# Shaping a minibinder against a tautomerase

Our target was a tautomerase from Actinomycetes, or possibly one domain of it.

Here is its sequence: MPSIQIDLPLSVTPSAKQALAQRFGAIYAETMQVSMDLLTVSVHDLGDGGVWRCHQSSPPTPSALIMCDIRRGRSVETKATLAQSLIDTLVEMCDLNSLWVKVEFTQHSGEDMFHPHLGGFNVEWSGDERVELGPATRT

The site combined an exposed strand with two helices, and we approached it with a 79-residue minibinder.

The starting design was: SVAELLEVFEEGDYRLVVREDSDGNYVAVLFRRDKSKGKFTFTQLIQIEFPDNLEDFMKKHGLKSLSDVVKFLRDKYEA

Structure prediction before any mutation:
Amino acid sequence: MPSIQIDLPLSVTPSAKQALAQRFGAIYAETMQVSMDLLTVSVHDLGDGGVWRCHQSSPPTPSALIMCDIRRGRSVETKATLAQSLIDTLVEMCDLNSLWVKVEFTQHSGEDMFHPHLGGFNVEWSGDERVELGPATRT
Amino acid sequence: SVAELLEVFEEGDYRLVVREDSDGNYVAVLFRRDKSKGKFTFTQLIQIEFPDNLEDFMKKHGLKSLSDVVKFLRDKYEA
């Protein structure tokens, strides 16, 4: 079951958080070719001074961070498409500088996620996405 | 810079964003979806600033919903 966490250097009202989560859900579902039913989106409005990009030779820059924990087996291209769409959305809604918005990915398998609603472990992503198992086995 | 994201409202091909900037000004931005540039691409049509909060702005202009705010900004853009 995937999750997306958003760290923002501004305040966000509850209604705007819901709209953000809905838009991120739609982008995720379209990009991954799956239902959004099991996606969790967390919006961390940390306020002014809450999120920074560090630099070796200058003071830190205000930043935004998106953490995507997804099922193992998504291609680099699919992850790049998702990342760019999520960044563009934040830049538009929050008037951010795209240079200081980044996405980080973590990956999990069915034994690393637990959902009593789905009978416990071993629930894979739902949908018809073909992971890279086919092409890799031909070499 | 943005101090607070107040509203995000989407209706059809339009997105309304209302925010408070770090200067204390309130800003409403109207975007339109541009499917020719990508499924999730929006183009900014118009931005307005106002000194009052969104509720007072809506009262001043006789706007009863965020849909009415979208229509107001569309009319202003097309004038």

On the target, S11 to T13 formed the strand. One helix carried A16, A19, R23 and E30, and the other carried E92 and M93, with D95 just beyond. The binder paired its first strand with the target's and laid its sheet against the helices. All structures and binding outcomes here were computed, not measured.

## 1. A3R and K35P

We began with two mutations. The binder's A3, in the first strand, made a backbone hydrogen bond with target S11, while K35, in a loop, had no lasting contact. The double variant was predicted to be a better binder than the start.

R3 kept the backbone bond and P35 stayed clear of the target, so the contacts did not explain the gain, and neither mutation could take sole credit. Both were carried forward as the running best.

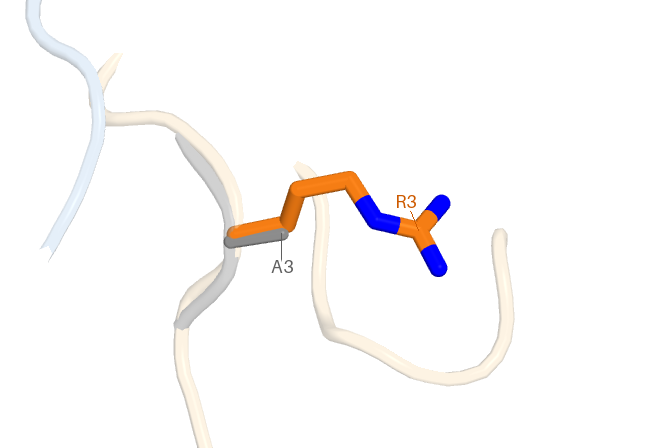
A3R, with the old side chain gray and the new one orange; target residues, blue in close-ups, are too distant to appear. Dashes in these pictures mark polar contacts in a single prediction; the description keeps to bonds found in a majority of the models.

## 2. E78A

E78, in the binder's second helix, had no regular partner on the target. The modeled complex suggested that E78A left binding about where it was. Alanine made no contact either, which probably explained the indifference, and E78 stayed.

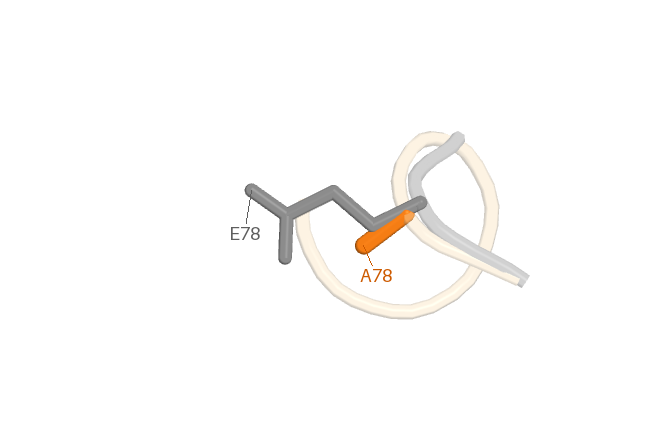
E78A, with no target residue near enough to draw.

## 3. E4S

Back in the first strand, the binder's E4 rested against target S11 and T13. The predicted effect of E4S on binding was essentially nil. Serine only grazed target L10 and S11, suggesting that the longer side chain had contributed little. The mutation was not kept.

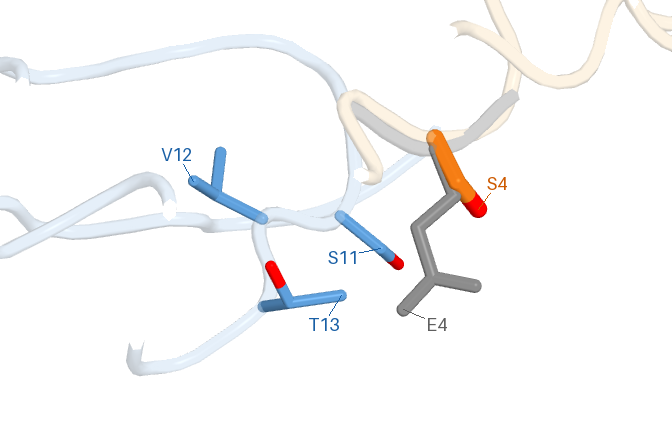
E4S beside target S11, V12 and T13.

## 4. R15D

R15, in the binder's second strand, formed a salt bridge with target E92, touched M93 and lay close to the target's R23. Introduced into the binder, R15D gave a greatly improved predicted affinity.

Notice the trade: aspartate formed a salt bridge with R23 and now had E92 as its like-charged neighbor. Elsewhere, binder R19 exchanged its salt bridge with target D95 for hydrogen bonds to the backbone of E92 and M93, and binder F40 settled against R23. Turning repulsion from R23 into attraction probably helped, as may those rearrangements. R15D joined the running best.

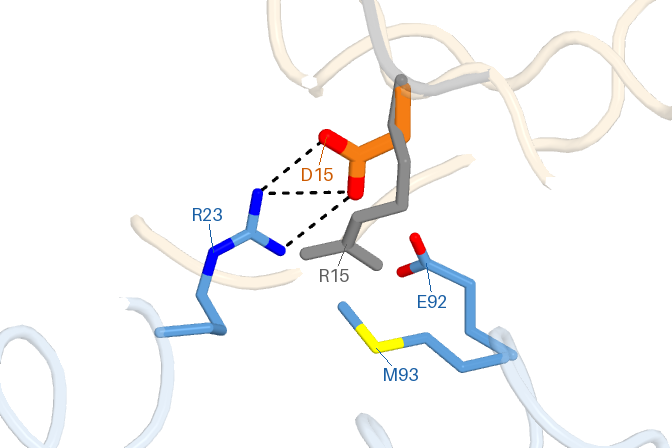
R15D among target R23, E92 and M93.

## 5. V8M and E10R

In the binder's first strand, V8 nestled against target A19 and M93, and E10 made a salt bridge with target R23. The V8M and E10R variant was predicted to be a far worse binder than the running best.

It could not be placed reliably on the target. Methionine may have crowded the site, or arginine may have been repelled by R23, but this step could not separate them. Both were dropped.

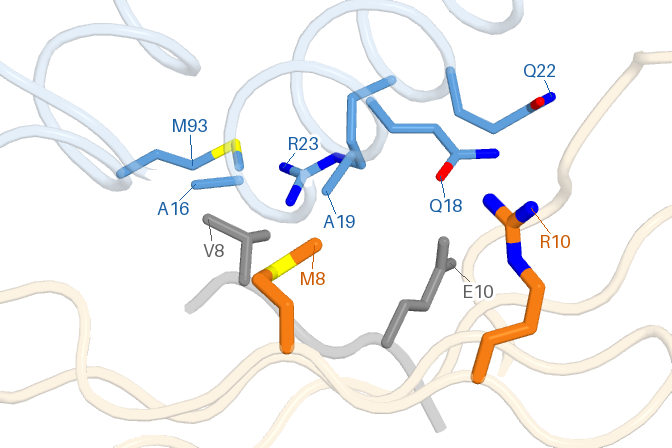
V8M and E10R with target A16, A19, Q22, R23 and M93.

## 6. F42Y

In the running best, F42 on the fourth strand lay against target R23 and E92. The modeling suggested that F42Y loosened binding sharply. No dependable bound arrangement emerged, so we could only guess that the added hydroxyl was awkward to accommodate. F42 stayed.

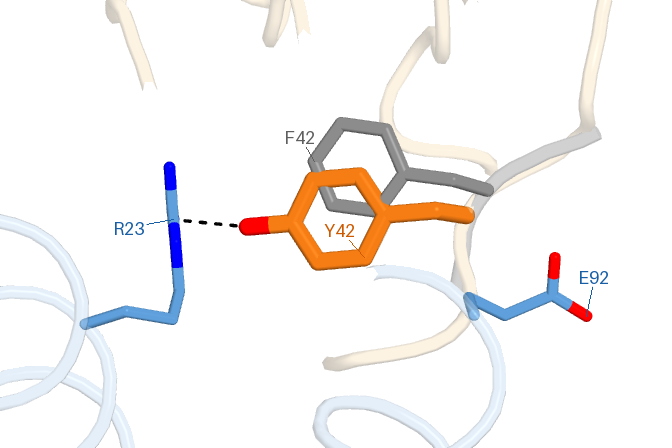
F42Y near target R23 and E92.

## 7. V8L

This step changed only the binder's V8, the neighbor of target A19 and M93. The predicted effect of V8L was strongly unfavorable.

Leucine kept both contacts and also reached target L20, but binder E4, R19 and F40 lost their packing against target T13, D95 and R23, respectively. The larger side chain probably wedged the surfaces apart, so a local gain cost contacts elsewhere. Valine remained.

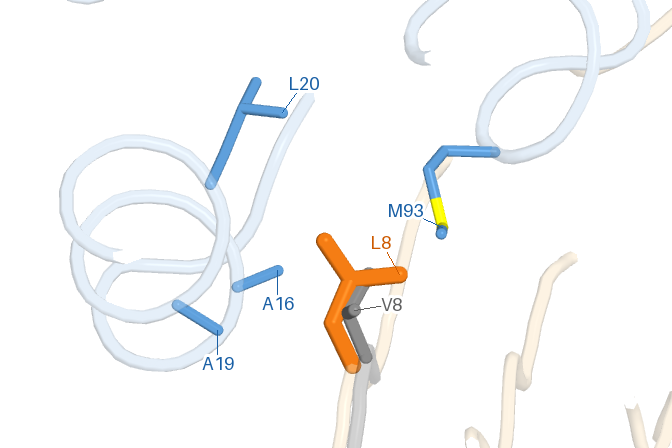
V8L against target A16, A19, L20 and M93.

## 8. E10Y

Here tyrosine replaced the binder's E10, a salt-bridge partner of target R23. With E10Y, the predicted affinity was roughly conserved.

Tyrosine lay across target A19, Q22, R23 and M93 and hydrogen-bonded to the backbone of A19, while binder D15 came against target E92. These contacts may have made up for the lost charge pair. The running best was unchanged.

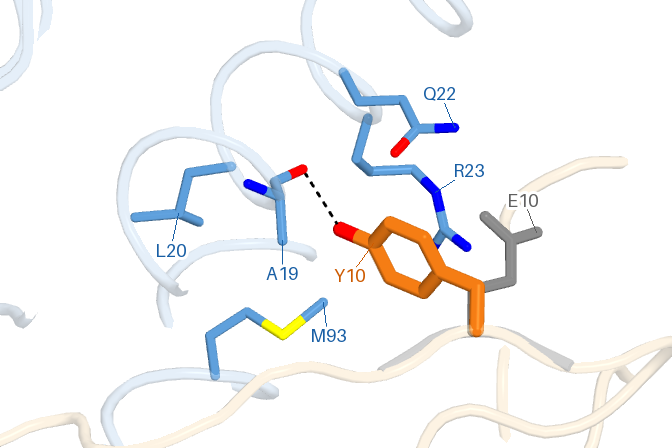
E10Y with target A19, L20, Q22, R23 and M93.

## 9. D15M

The binder's D15 paired with target R23 while sitting near the like-charged E92. The D15M variant was predicted to bind less well than the running best.

Methionine only brushed target E92 and M93. Binder R19 gave up its hydrogen bonds to their backbone and returned to its salt bridge with target D95. Relief from the repulsion with E92 apparently did not repay these losses, and aspartate was retained.

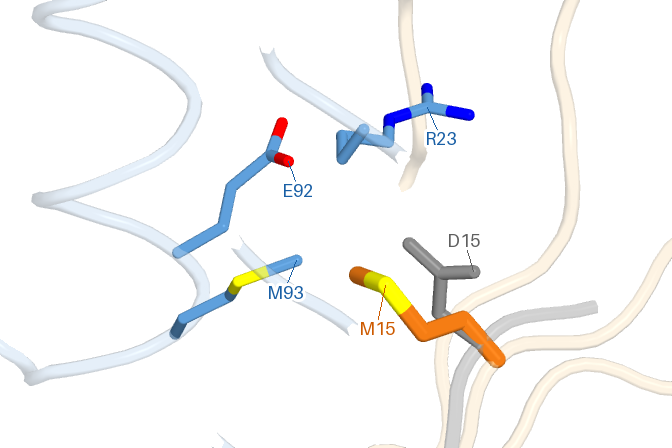
D15M among target R23, E92 and M93.

## 10. E4Q and F42Y

The binder's E4 touched target S11 and T13, and its F42 touched target R23 and E92. The modeled complex suggested that E4Q with F42Y loosened binding relative to the running best.

Both new residues kept those partners, and binder R3 gained a hydrogen bond to S11, so the contacts offered no explanation. F42Y was the likelier cause, having done badly alone, although the loss here was smaller. Neither was kept.

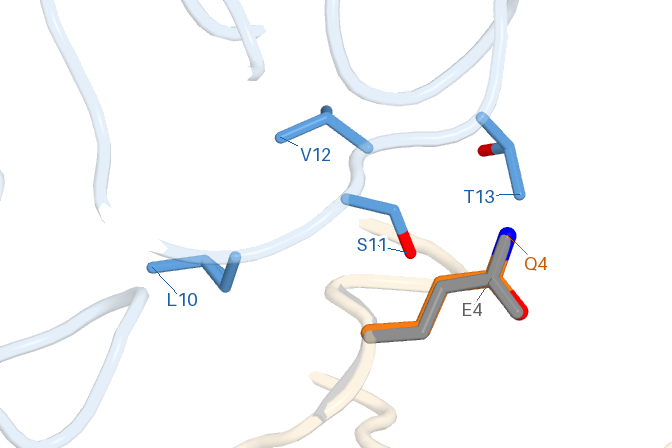
E4Q beside target L10, S11, V12 and T13.

## 11. R19K

R19, in the binder's second strand, hydrogen-bonded to the backbone of target E92 and M93 and leaned on D95. The computed effect of R19K on binding was very unfavorable.

Lysine made only glancing contact with M93 and D95, though binder V2 gained contact with target C94. Since the charge was preserved, what mattered was probably arginine's guanidinium group, which can donate hydrogen bonds to neighboring carbonyls at once. R19 stayed.

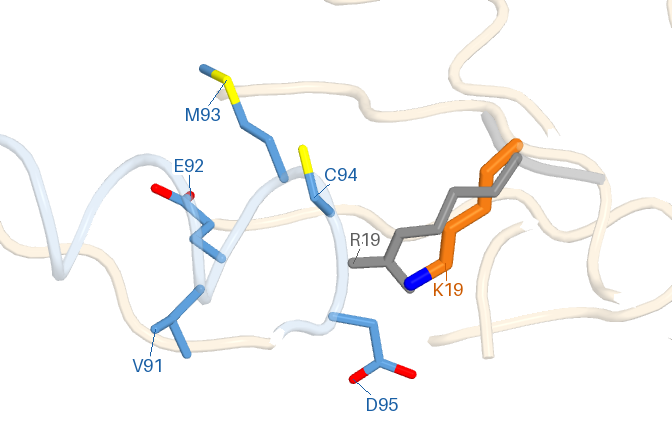
R19K facing target V91 through D95.

## 12. F31Y

On the binder's third strand, F31 rested against target E92. Introducing F31Y badly compromised the predicted affinity.

Tyrosine kept that contact and added a hydrogen bond to the backbone of E92, but binder F40 lost touch with target R23. Satisfying the hydroxyl may have shifted the sheet at a cost greater than the new bond was worth. The mutation was dropped.

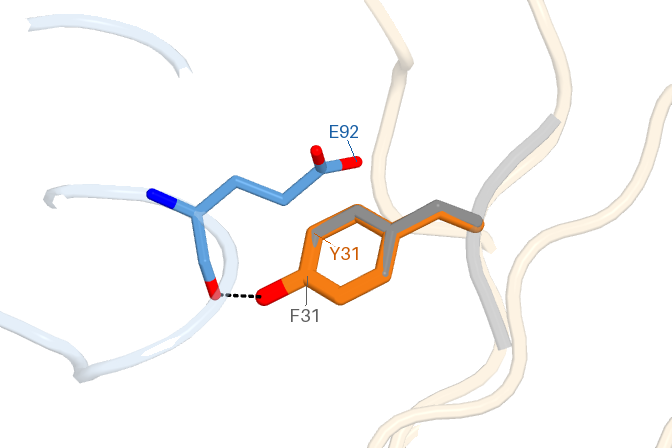
F31Y next to target E92.

## 13. E10M

We returned to the binder's E10 and its salt bridge with target R23. The E10M variant was predicted to be about as good a binder as the running best.

Methionine lay along target A19, Q22 and R23, and binder D15 again met target E92. As with tyrosine, packing seemed able to stand in for the charge pair. E10 was left in place.

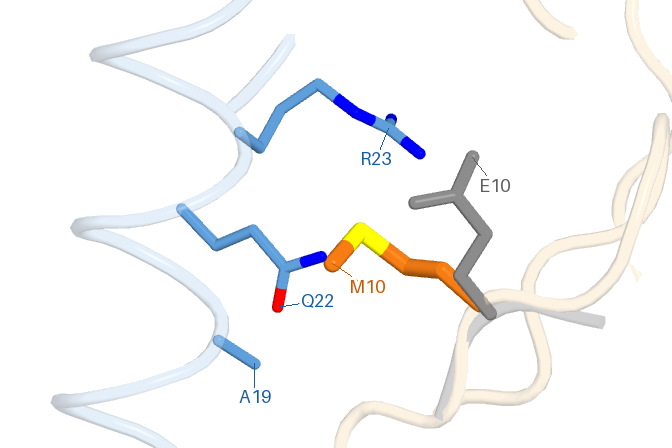
E10M with target A19, Q22 and R23.

## 14. L5Y and F42G

The binder's L5 made backbone hydrogen bonds with target S11 and T13, tucking its side chain among V12, A16 and M93. Binder F42 met target R23 and E92. The modeling suggested that L5Y with F42G loosened binding greatly.

The variant found no trustworthy position on the target. Tyrosine may have been too bulky, while glycine removed a ring and may have destabilized its strand. Either could have been responsible, and both were discarded.

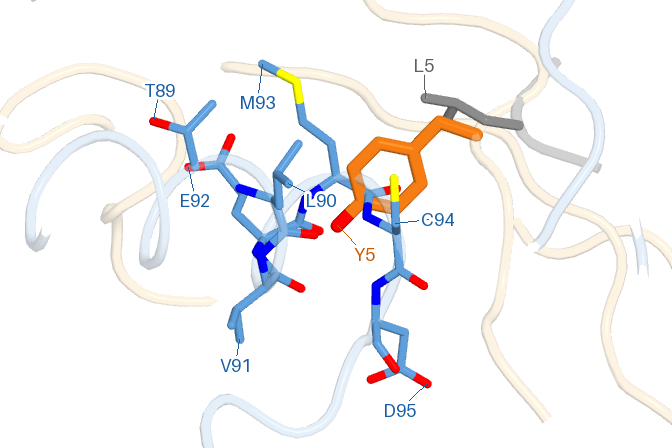
L5Y, overlaid on the earlier design's pose, with target T89 through D95.

## 15. D15M and K39P

Both binder positions held salt bridges, D15 with target R23 and the loop residue K39 with target E30. The predicted effect of D15M with K39P was strongly unfavorable.

Methionine again made scant contact, binder R19 again traded its backbone partners for target D95, and proline did not engage the target. The drop exceeded that for D15M alone, suggesting a further cost from losing E30 or reshaping the loop. Neither was carried forward.

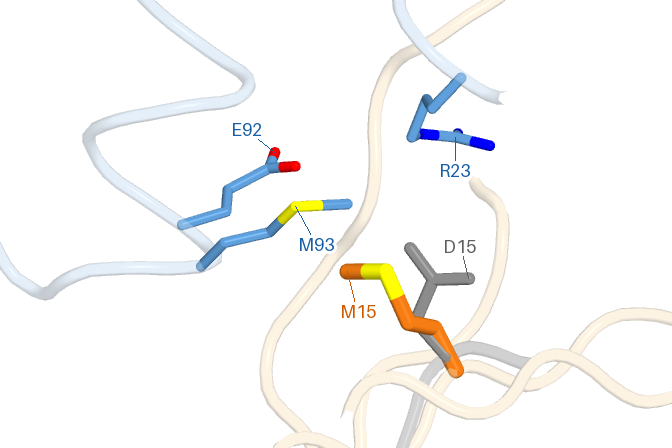
D15M near target R23, E92 and M93.

## 16. L6T

L6, in the binder's first strand, used its backbone to hydrogen-bond with target T13. With L6T, the predicted affinity was severely compromised.

The complex was too uncertain to read, and a backbone contact alone did not explain why the side chain mattered. Leucine may have helped hold the strand in position for pairing, and it was retained.

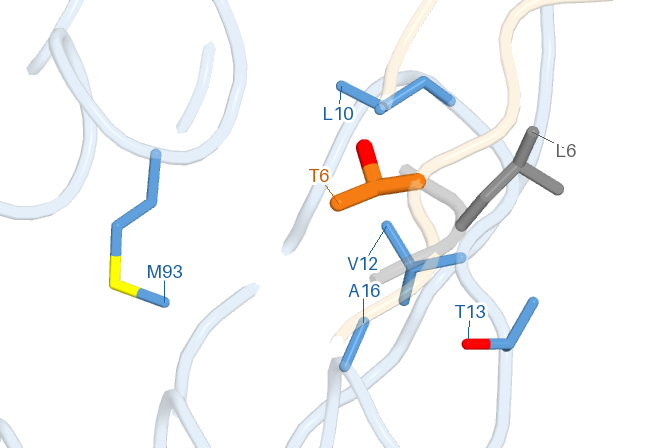
L6T with target L10, V12, T13, A16 and M93.

## 17. L5F and V17P

The binder's L5 sat among target V12, A16 and M93, and its V17, on the second strand, also touched M93. The L5F and V17P variant was predicted to be a much worse binder than the running best.

No reliable placement emerged. Phenylalanine may have overfilled the space, and proline, lacking a backbone NH, may have disrupted the sheet. Their effects could not be separated, and neither was kept.

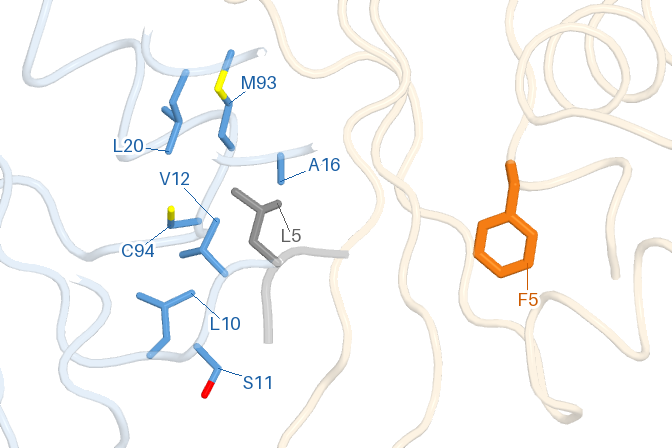
L5F, overlaid on the earlier design's pose, with target L10, V12, A16, L20, M93 and C94.

## What this target wanted

The best design overall came from step 4. It carried A3R, K35P and R15D, had a confidently modeled interface, and was predicted to bind far better than the start.

Its sequence was: SVRELLEVFEEGDYDLVVREDSDGNYVAVLFRRDPSKGKFTFTQLIQIEFPDNLEDFMKKHGLKSLSDVVKFLRDKYEA

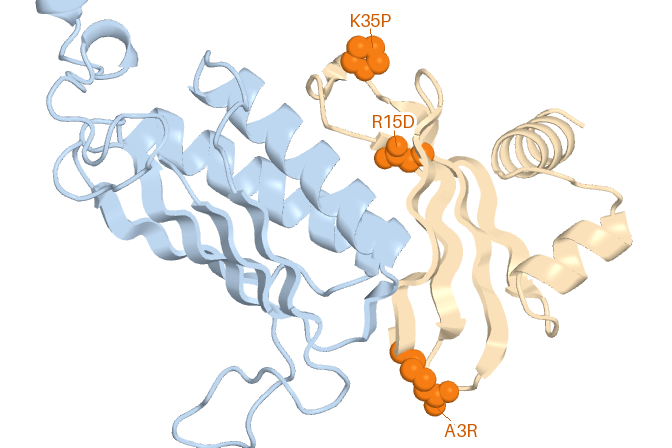
The final complex, with the target pale blue, the binder pale orange and the side chains from A3R, K35P and R15D as orange spheres.

So what should we take away? The predictions favored a binder that paired its backbone at positions 3 and 5 with target S11 and T13, and surrounded target M93 with the aliphatic L5, V8 and V17. They favored aspartate at 15 facing target R23, and arginine at 19 reaching the backbone of target E92 and M93. Phenylalanines at 31, 40 and 42, with K39 beside target E30, completed the face. Binder positions 4 and 78 tolerated smaller residues, and position 10 accepted glutamate, tyrosine or methionine.

The predictions argued against arginine at 15, extra bulk at 8, threonine at 6, lysine at 19 and tyrosine at 31 or 42. Aromatics at 5 and prolines at 17 or 39 were suspect, though tried only alongside other mutations. Above all, the modeled interface favored complementing the charge of target R23 while preserving the close fit around target E92 and M93.